Substitutions in a minibinder against a bacterial DUF523 domain-containing protein

Target sequence: MARRSRRLILLAHCILNQNAVVQPLARAPAVLQGVVSACVEAGVGLLQLPCPEMVARGPERAQDDRRGYDNDAYRALCRNLLAPLVAQVRAYRDAGYEVVGLVGIGNSPSCGLDTTNEGGARPGRGVFMEELLALLPELEGRYLEVPRRYGQDPAVTAAFDVRLQSFCAKGDLP

Starting binder sequence: QERISREEFFELIVEIGEERFPDDDDERHDFIDDAFDGRSLSEVASLSDDELQALARRLRRKYLQ

In silico complex, binder last:
């Protein structure tokens, strides 16, 4: 009992693998270390989301925005990639485990939660996250978004890591 | 002070961002965060009409004077 926390968080793919990020948007060579450390310190297991852009266009893809991704084929791909993960999340929840929430990527056309990119940064949600929240609507309002300046601005980075630790400790933010 | 719908509020944010920060997504992102006054998109979507008008008045005061 004491060994397993029974607590999980869903992370956008690139948080655990920066090699999936389109250049020049990568924030680190491998992982967002501070995000990982905050979750681990809070005793929360990490569920990595698939990267739909990687599957659709590969690691050397050109940068694009929502206009390039928002179509029926890409949305179907997103749902297909999400199906095994959604089944796992539901199995955890049915067994009484806590799914703390979800962490997305600010300004991402696929993985944004508060901000996305469509002709530049704008309020809105990435296409992949729209599909995810349609499948797991209980995550609405239970998320954080990695800010654009994470890994570039020490104050922004430290503030986000602190907020993430608090988020993981409570399971919900107000 | 003209009342604004939620859709019009988001459109106003986009318009200001394009005019003020045409080539700087970092500045646009910072602006969007400030326009939401620290709220998430979920929280903005759940604001009462009066709360939305207060947020819109704040936006106009800061950026349209």

All structures and effects on binding described here were computed from predicted interfaces, and none was measured.

1. The binder substitutions D25S and R28Q left predicted binding essentially unchanged, and the starting design remained the reference. In helix 2, D25 had hydrogen-bonded to target N117 and the A121 backbone, whereas S25 only grazed target R148. Q28 exchanged the arginine's bond to the target's G119 backbone for one to A121, and binder D24 took over the bond to N117. Losses and gains may have cancelled.

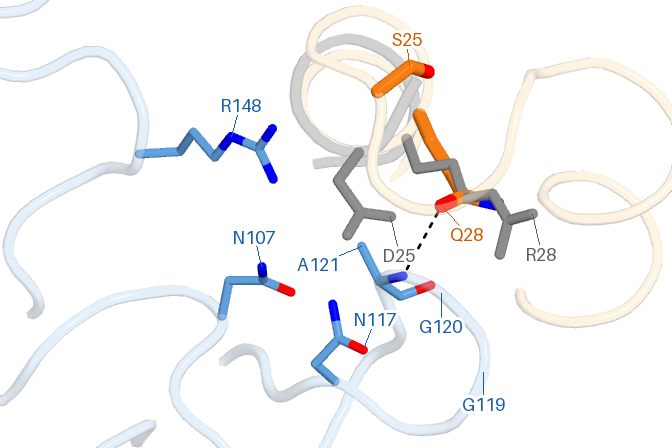
D25S and R28Q near target N117, G119, A121 and R148, with old side chains gray, new ones orange and target residues blue. Dashes in these pictures mark polar contacts in a single prediction; the text goes by what most predictions agree on, which may be fewer bonds.

2. With F10W, V14Y, R28T and S42Q, computed binding fell sharply. The variant could not be placed reliably on the target, so its contacts were unknown. S42, in helix 3, had hydrogen-bonded to target E140, G141 and Y143, a close arrangement that a longer glutamine might disturb. The enlarged helix 1 residues beside target R122 and P123 could equally have been responsible.

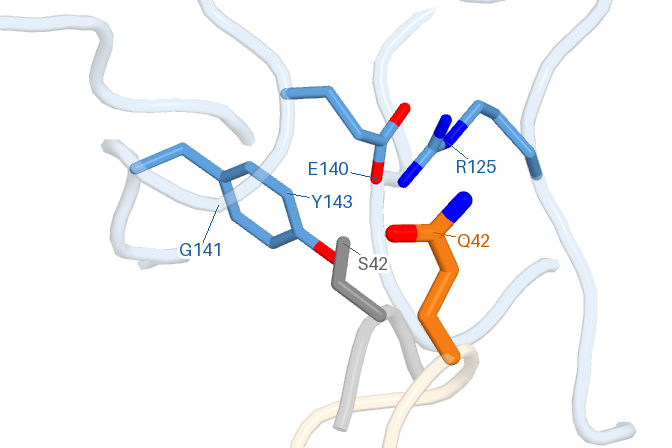
S42Q with target R125, E140, G141 and Y143.

3. The variant carrying I32Y and E43L was predicted to bind far worse and had no dependable binding position. E43 had made no lasting contact with the target, while I32 had nestled against target T115, A121, R122 and P123. A tyrosine too large for that site was the likelier, though unproven, explanation.

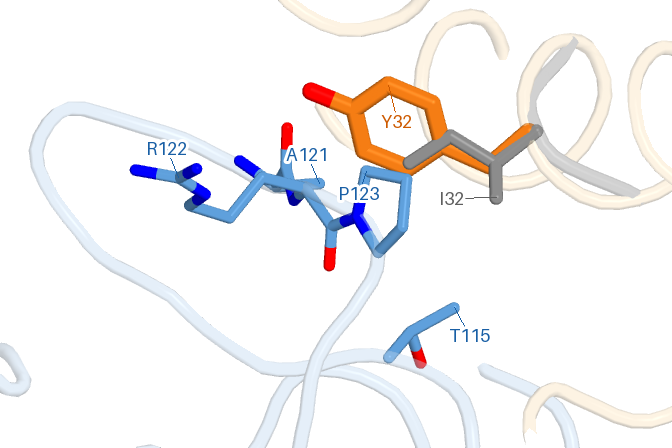
I32Y laid onto the earlier design's pose, beside target T115, A121, R122 and P123.

4. D26G and D33Y strengthened the modelled interaction, and this variant became the reference. D33 in helix 2 had not engaged the target, but Y33 lay against target T115, E145 and P147 and hydrogen-bonded to E145. An aromatic ring with a hydroxyl suits such a partly polar surface. G26 gave up salt bridges to target R148 and R149, while binder D25 and E11 formed new ones to R148 and R122, respectively. The tyrosine plausibly drove the gain, but it was not tested alone.

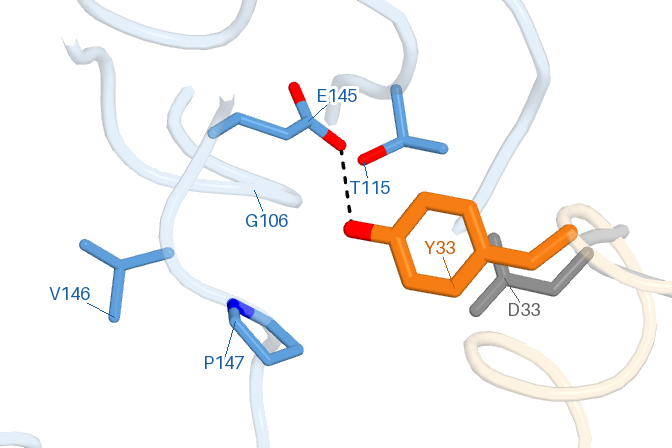
D33Y with target T115, E145 and P147.

5. After F10A and L41I, predicted binding was greatly reduced. A10 retained little of the phenylalanine's contact with target P123. In helix 3, I41 still met target D114 and G124 but lost R125 and Y143, and binder S42 lost hydrogen bonds to target G141 and Y143. Branching close to the backbone may have unseated this end of the helix, adding to the loss of the ring.

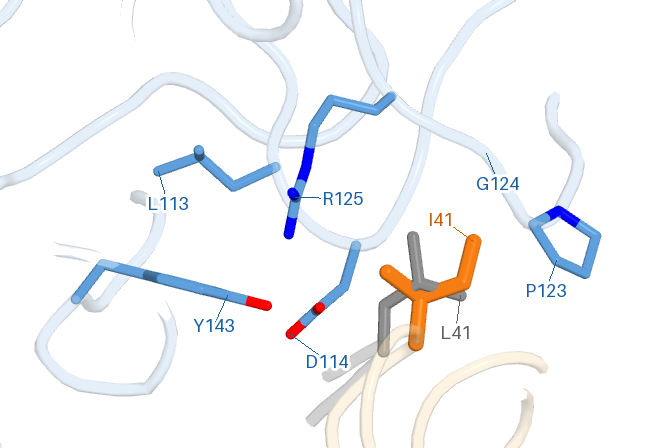
L41I with target D114, G124, R125 and Y143.

6. D25S, this time alone, raised computed binding and was carried into the new reference. The serine gave up the salt bridge to target R148 and only brushed R149. Binder R28 settled against target A121, and the bridge from binder E11 to target R122 disappeared. These contacts did not readily explain the gain, although removing a charge from the binder's very acidic stretch around position 25 may have helped.

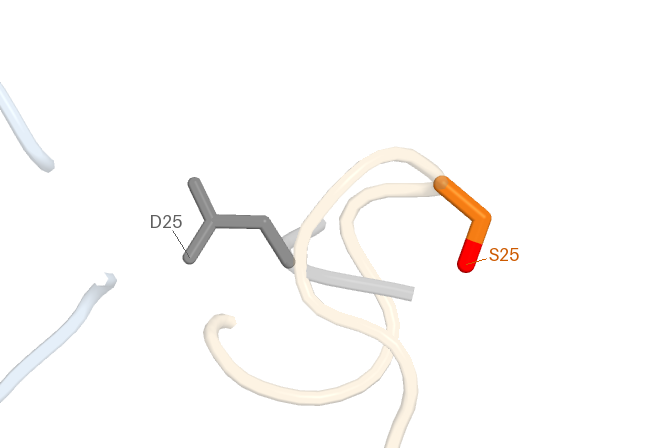
D25S, with the old binder laid onto the new pose and no target residue near enough to be drawn.

7. The combination of H29F, F36Y, S40D and S42L made the modelled interaction much weaker. F29 could not replace the histidine's hydrogen bond to target T115, and it lost contact with G106 and P147. L42 touched target E140 but made none of the serine's hydrogen bonds to E140 and Y143. D40 stayed against target Y143, and Y36 gained a bond to the target's D114 backbone. Placing nonpolar side chains at hydrogen-bonding sites probably outweighed that gain.

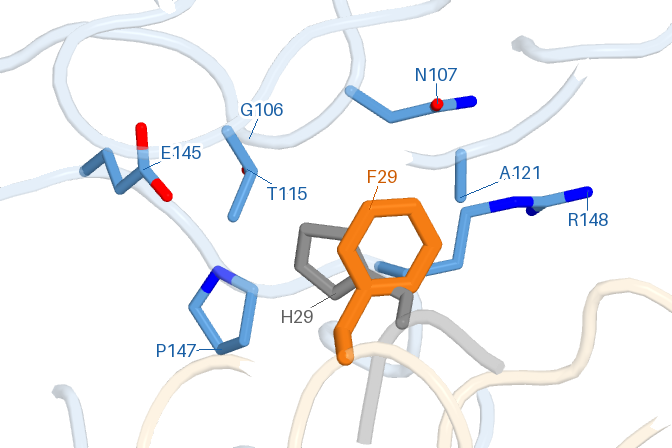
H29F with target G106, N107, T115, P147 and R148.

8. D23H, I32Y, S40Y and L41Q together brought a steep drop in predicted binding, and no trustworthy complex emerged. Each replaced a contacting residue: D23 had met target G120 and A121, I32 the patch around P123, S40 the Y143 side chain, and L41 both D114 and G124. The recurrence of I32Y added to the suspicion raised by variant 3.

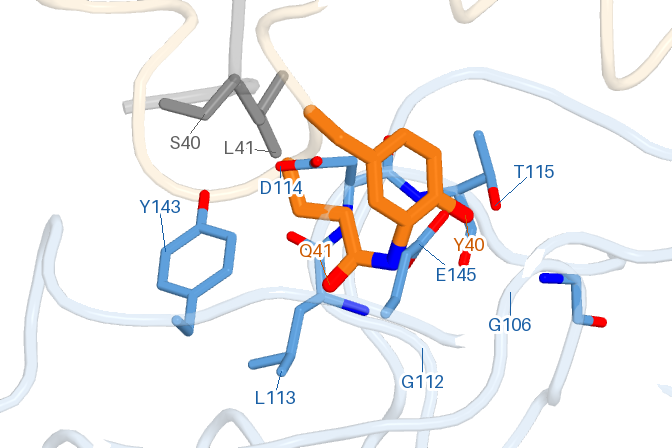
L41Q and S40Y laid onto the earlier design's pose, near target D114, T115 and Y143.

9. With D24P and L41F, the binder was predicted to bind much worse. F41 actually reached more of the target than leucine had, adding P123, R125 and a backbone hydrogen bond to Y143, while loop residue 24 lost only a marginal contact with target R148. The contacts did not account for the result. The ring may have fitted poorly, or proline may have strained the approach to helix 2.

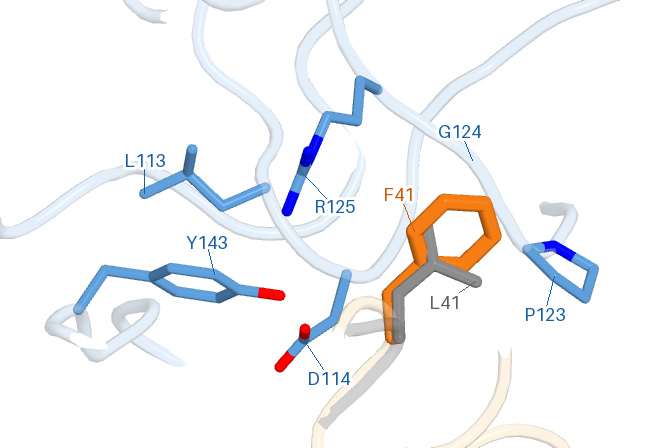
L41F with target D114, P123, G124, R125 and Y143.

10. Computed binding went far down with D30N, I32L, S40A and L41F, and the binder's placement became uncertain. Neutral asparagine could not reproduce the salt bridge from D30 to target R149. The other substitutions altered residues that had lain against target P123, Y143 and D114. Although I32L preserved size and hydrophobicity, its effect could not be separated from the rest.

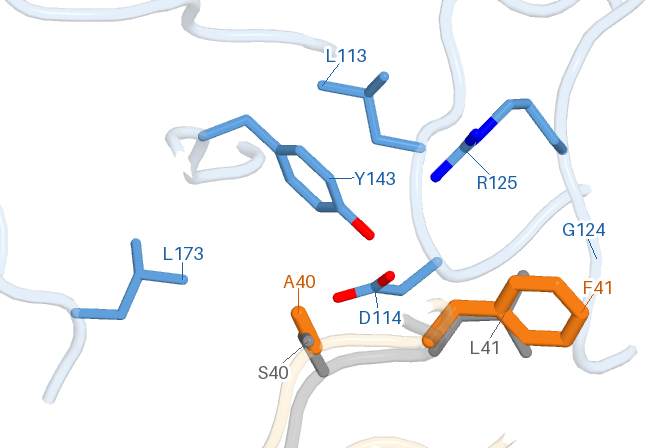
L41F and S40A with target D114, G124, R125 and Y143.

11. S25Y and D30T reduced predicted binding. Y25 made extensive new contacts, including hydrogen bonds to target N107, N117 and the A121 backbone, but binder R28 no longer rested on A121. T30 lost the salt bridge to target R149. That charge pair may have been worth more than the tyrosine's contacts, or the ring may have been too bulky there.

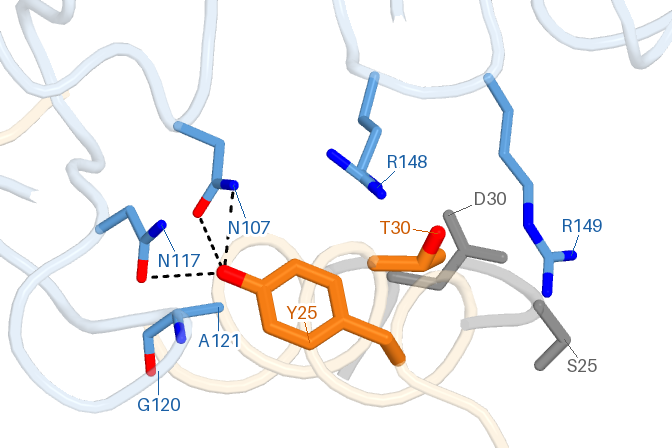
S25Y and D30T, with the old binder laid onto the new pose, near target N107, N117, A121 and R149.

12. The variant with I13H, V14L, D23E and S42G showed much lower computed binding and no well-defined position on the target. I13 and V14 had provided nonpolar contact with target P123 and R122, which a polar histidine and a larger leucine might not match. E23 lengthened a side chain beside target G120, and G42 removed the hydroxyl facing target E140 and Y143. Any of these could have contributed.

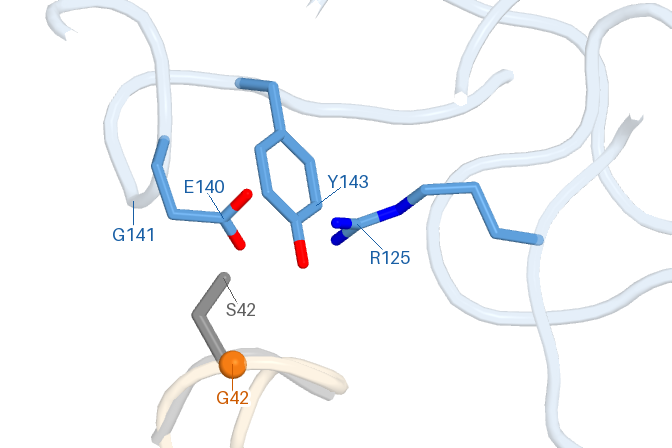
S42G laid onto the earlier design's pose, beside target E140, G141 and Y143.

13. The modelled interaction became weaker with F10Y, D23K, H29E and Y33R. Y10 stayed on target P123, but K23 lost the hydrogen bond to the target's A121 backbone. E29 traded the bond to target T115 for one to the R148 backbone and came close to the like-charged E145. R33 formed a salt bridge with E145 but no longer covered T115, so the charge pair may have been a poor substitute for the ring.

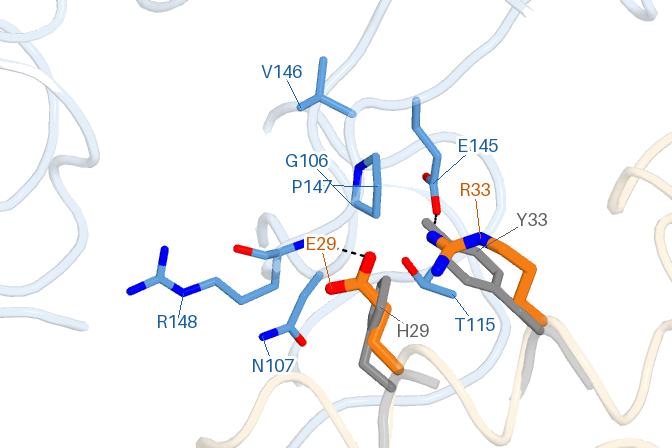
H29E and Y33R with target T115, E145, P147 and R148.

14. E11D, R28Q, H29E and S46R improved predicted binding, and all were carried forward as the reference. Neither position 11 nor 46 held a persistent target contact before or after. Q28 hydrogen-bonded to the target's A121 backbone, E29 bonded to the R148 backbone despite the nearby acidic E145, and binder S25 gained bonds to target N107 and R148. This polar network was a plausible source of the gain. R28Q and H29E had appeared in variants 1 and 13 without a net benefit, so the accompanying residues evidently mattered.

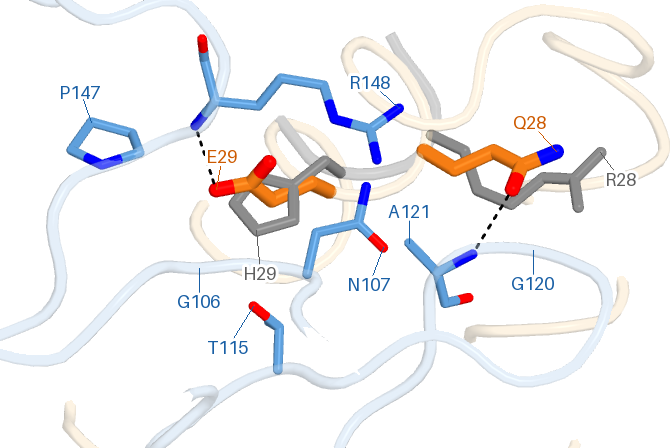
H29E and R28Q with target N107, T115, A121 and R148.

15. With V14S and S25F, the modelled interaction grew far weaker. S14 still touched target R122. F25 lay against target G120 and R148 but lost the serine's hydrogen bonds to N107 and R148. Binder E29, Y33 and S40 also slipped off target N107, T115 and Y143, respectively, and Y33 moved toward D114. Together with variant 11, this suggested that a large ring at position 25 disturbs the binder's seating.

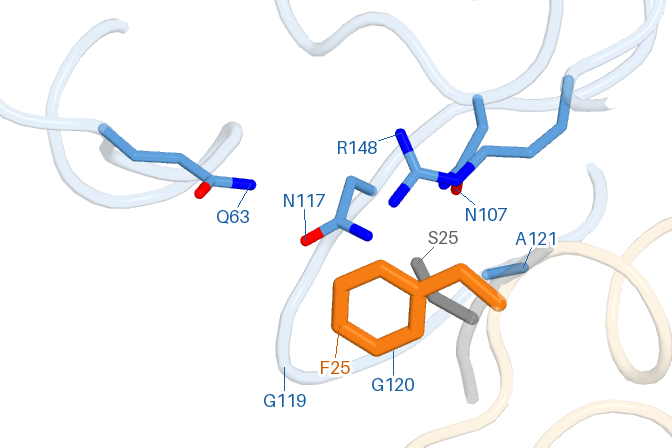
S25F with target N107, G120, A121 and R148.

16. E18A, E29R, I32P and S40R greatly reduced computed binding, leaving no credible docked arrangement. E18 had been peripheral, and S40 had lain against target Y143. Proline at position 32 would be expected to distort helix 2 where it met target A121 to P123, and arginine at 29 would bring positive charge close to target R148. Both were reasonable suspects, but neither was isolated.

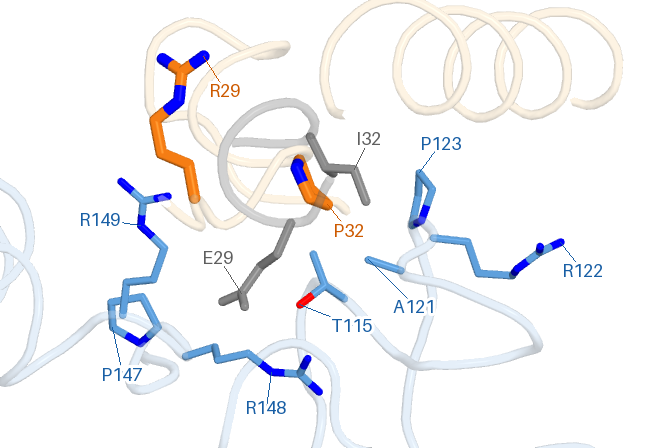
E29R and I32P laid onto the earlier design's pose, near target T115, A121, P123 and R148.

17. The pair F36M and L41V was predicted to bind far worse. Local contacts changed little, since M36 remained on target P123 and V41 kept D114 and G124 while adding P123. Farther away, binder S25 and Q28 lost their hydrogen bonds to target N107 and A121. Reshaping these hydrophobic side chains may have shifted the binder enough to loosen the start of helix 2.

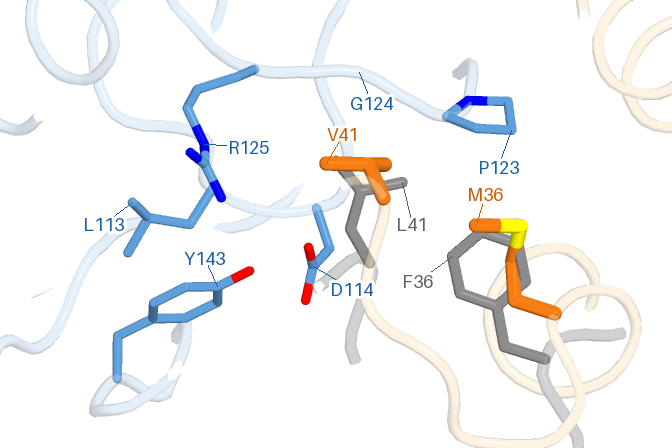
L41V and F36M with target D114, P123 and G124.

18. Predicted binding dropped heavily with V14F, I32W, S40H and L41R, and the complex could not be modelled with confidence. Every substitution enlarged a residue that had already lain against the target, at R122, the patch around P123, Y143 and D114, respectively. Crowding was a likely cause, though no single position could be blamed.

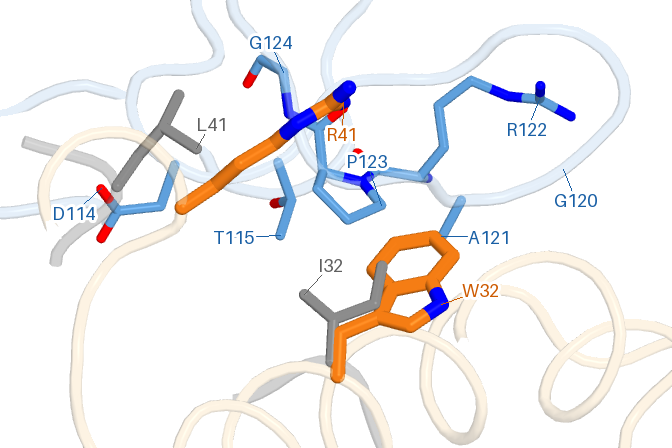
I32W and L41R laid onto the earlier design's pose, near target D114, T115, R122, P123 and G124.

The best design was variant 14, which carried E11D, D25S, D26G, R28Q, H29E, D33Y and S46R. It was predicted to bind far better than the starting design, and its interface was modelled with confidence.

Final binder sequence: QERISREEFFDLIVEIGEERFPDDSGEQEDFIYDAFDGRSLSEVARLSDDELQALARRLRRKYLQ

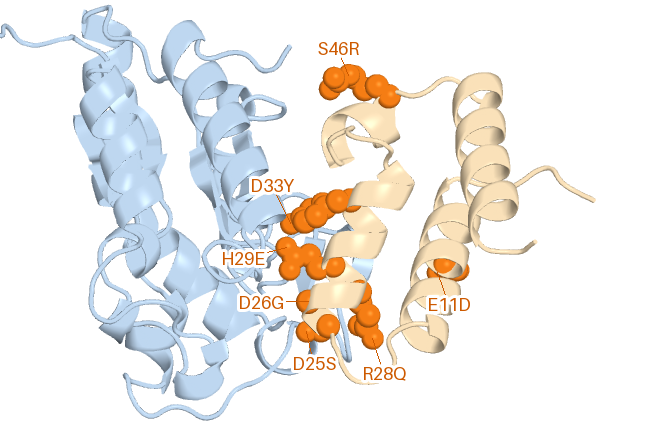
The final complex, with the target pale blue, the binder pale orange and side chains that differ from the start shown as orange spheres.

For this target, the predictions favored a closely fitted hydrophobic patch on the binder, with F10, I13, V14, I32 and F36 covering target R122 and P123, and L41 against D114 and G124. Beside it, they favored a tyrosine at position 33, whose ring covered target T115 and P147 and whose hydroxyl could reach E145.

Polar residues held the edges. The preferred binder had a small serine at 25 for target N107 and R148, Q28 and E29 bonding to the target backbone, and the acidic E27 and D30 paired with target R149. At the other end, S40 lay on target Y143, and S42 hydrogen-bonded to E140, G141 and Y143.

The predictions disfavored every variant that replaced I32, L41 or S42, as well as those with an aromatic ring at 25 or without the charge at 30. Because these substitutions always came with others, each is a caution rather than an isolated effect. Additional contacts from larger side chains did not by themselves ensure better predicted binding.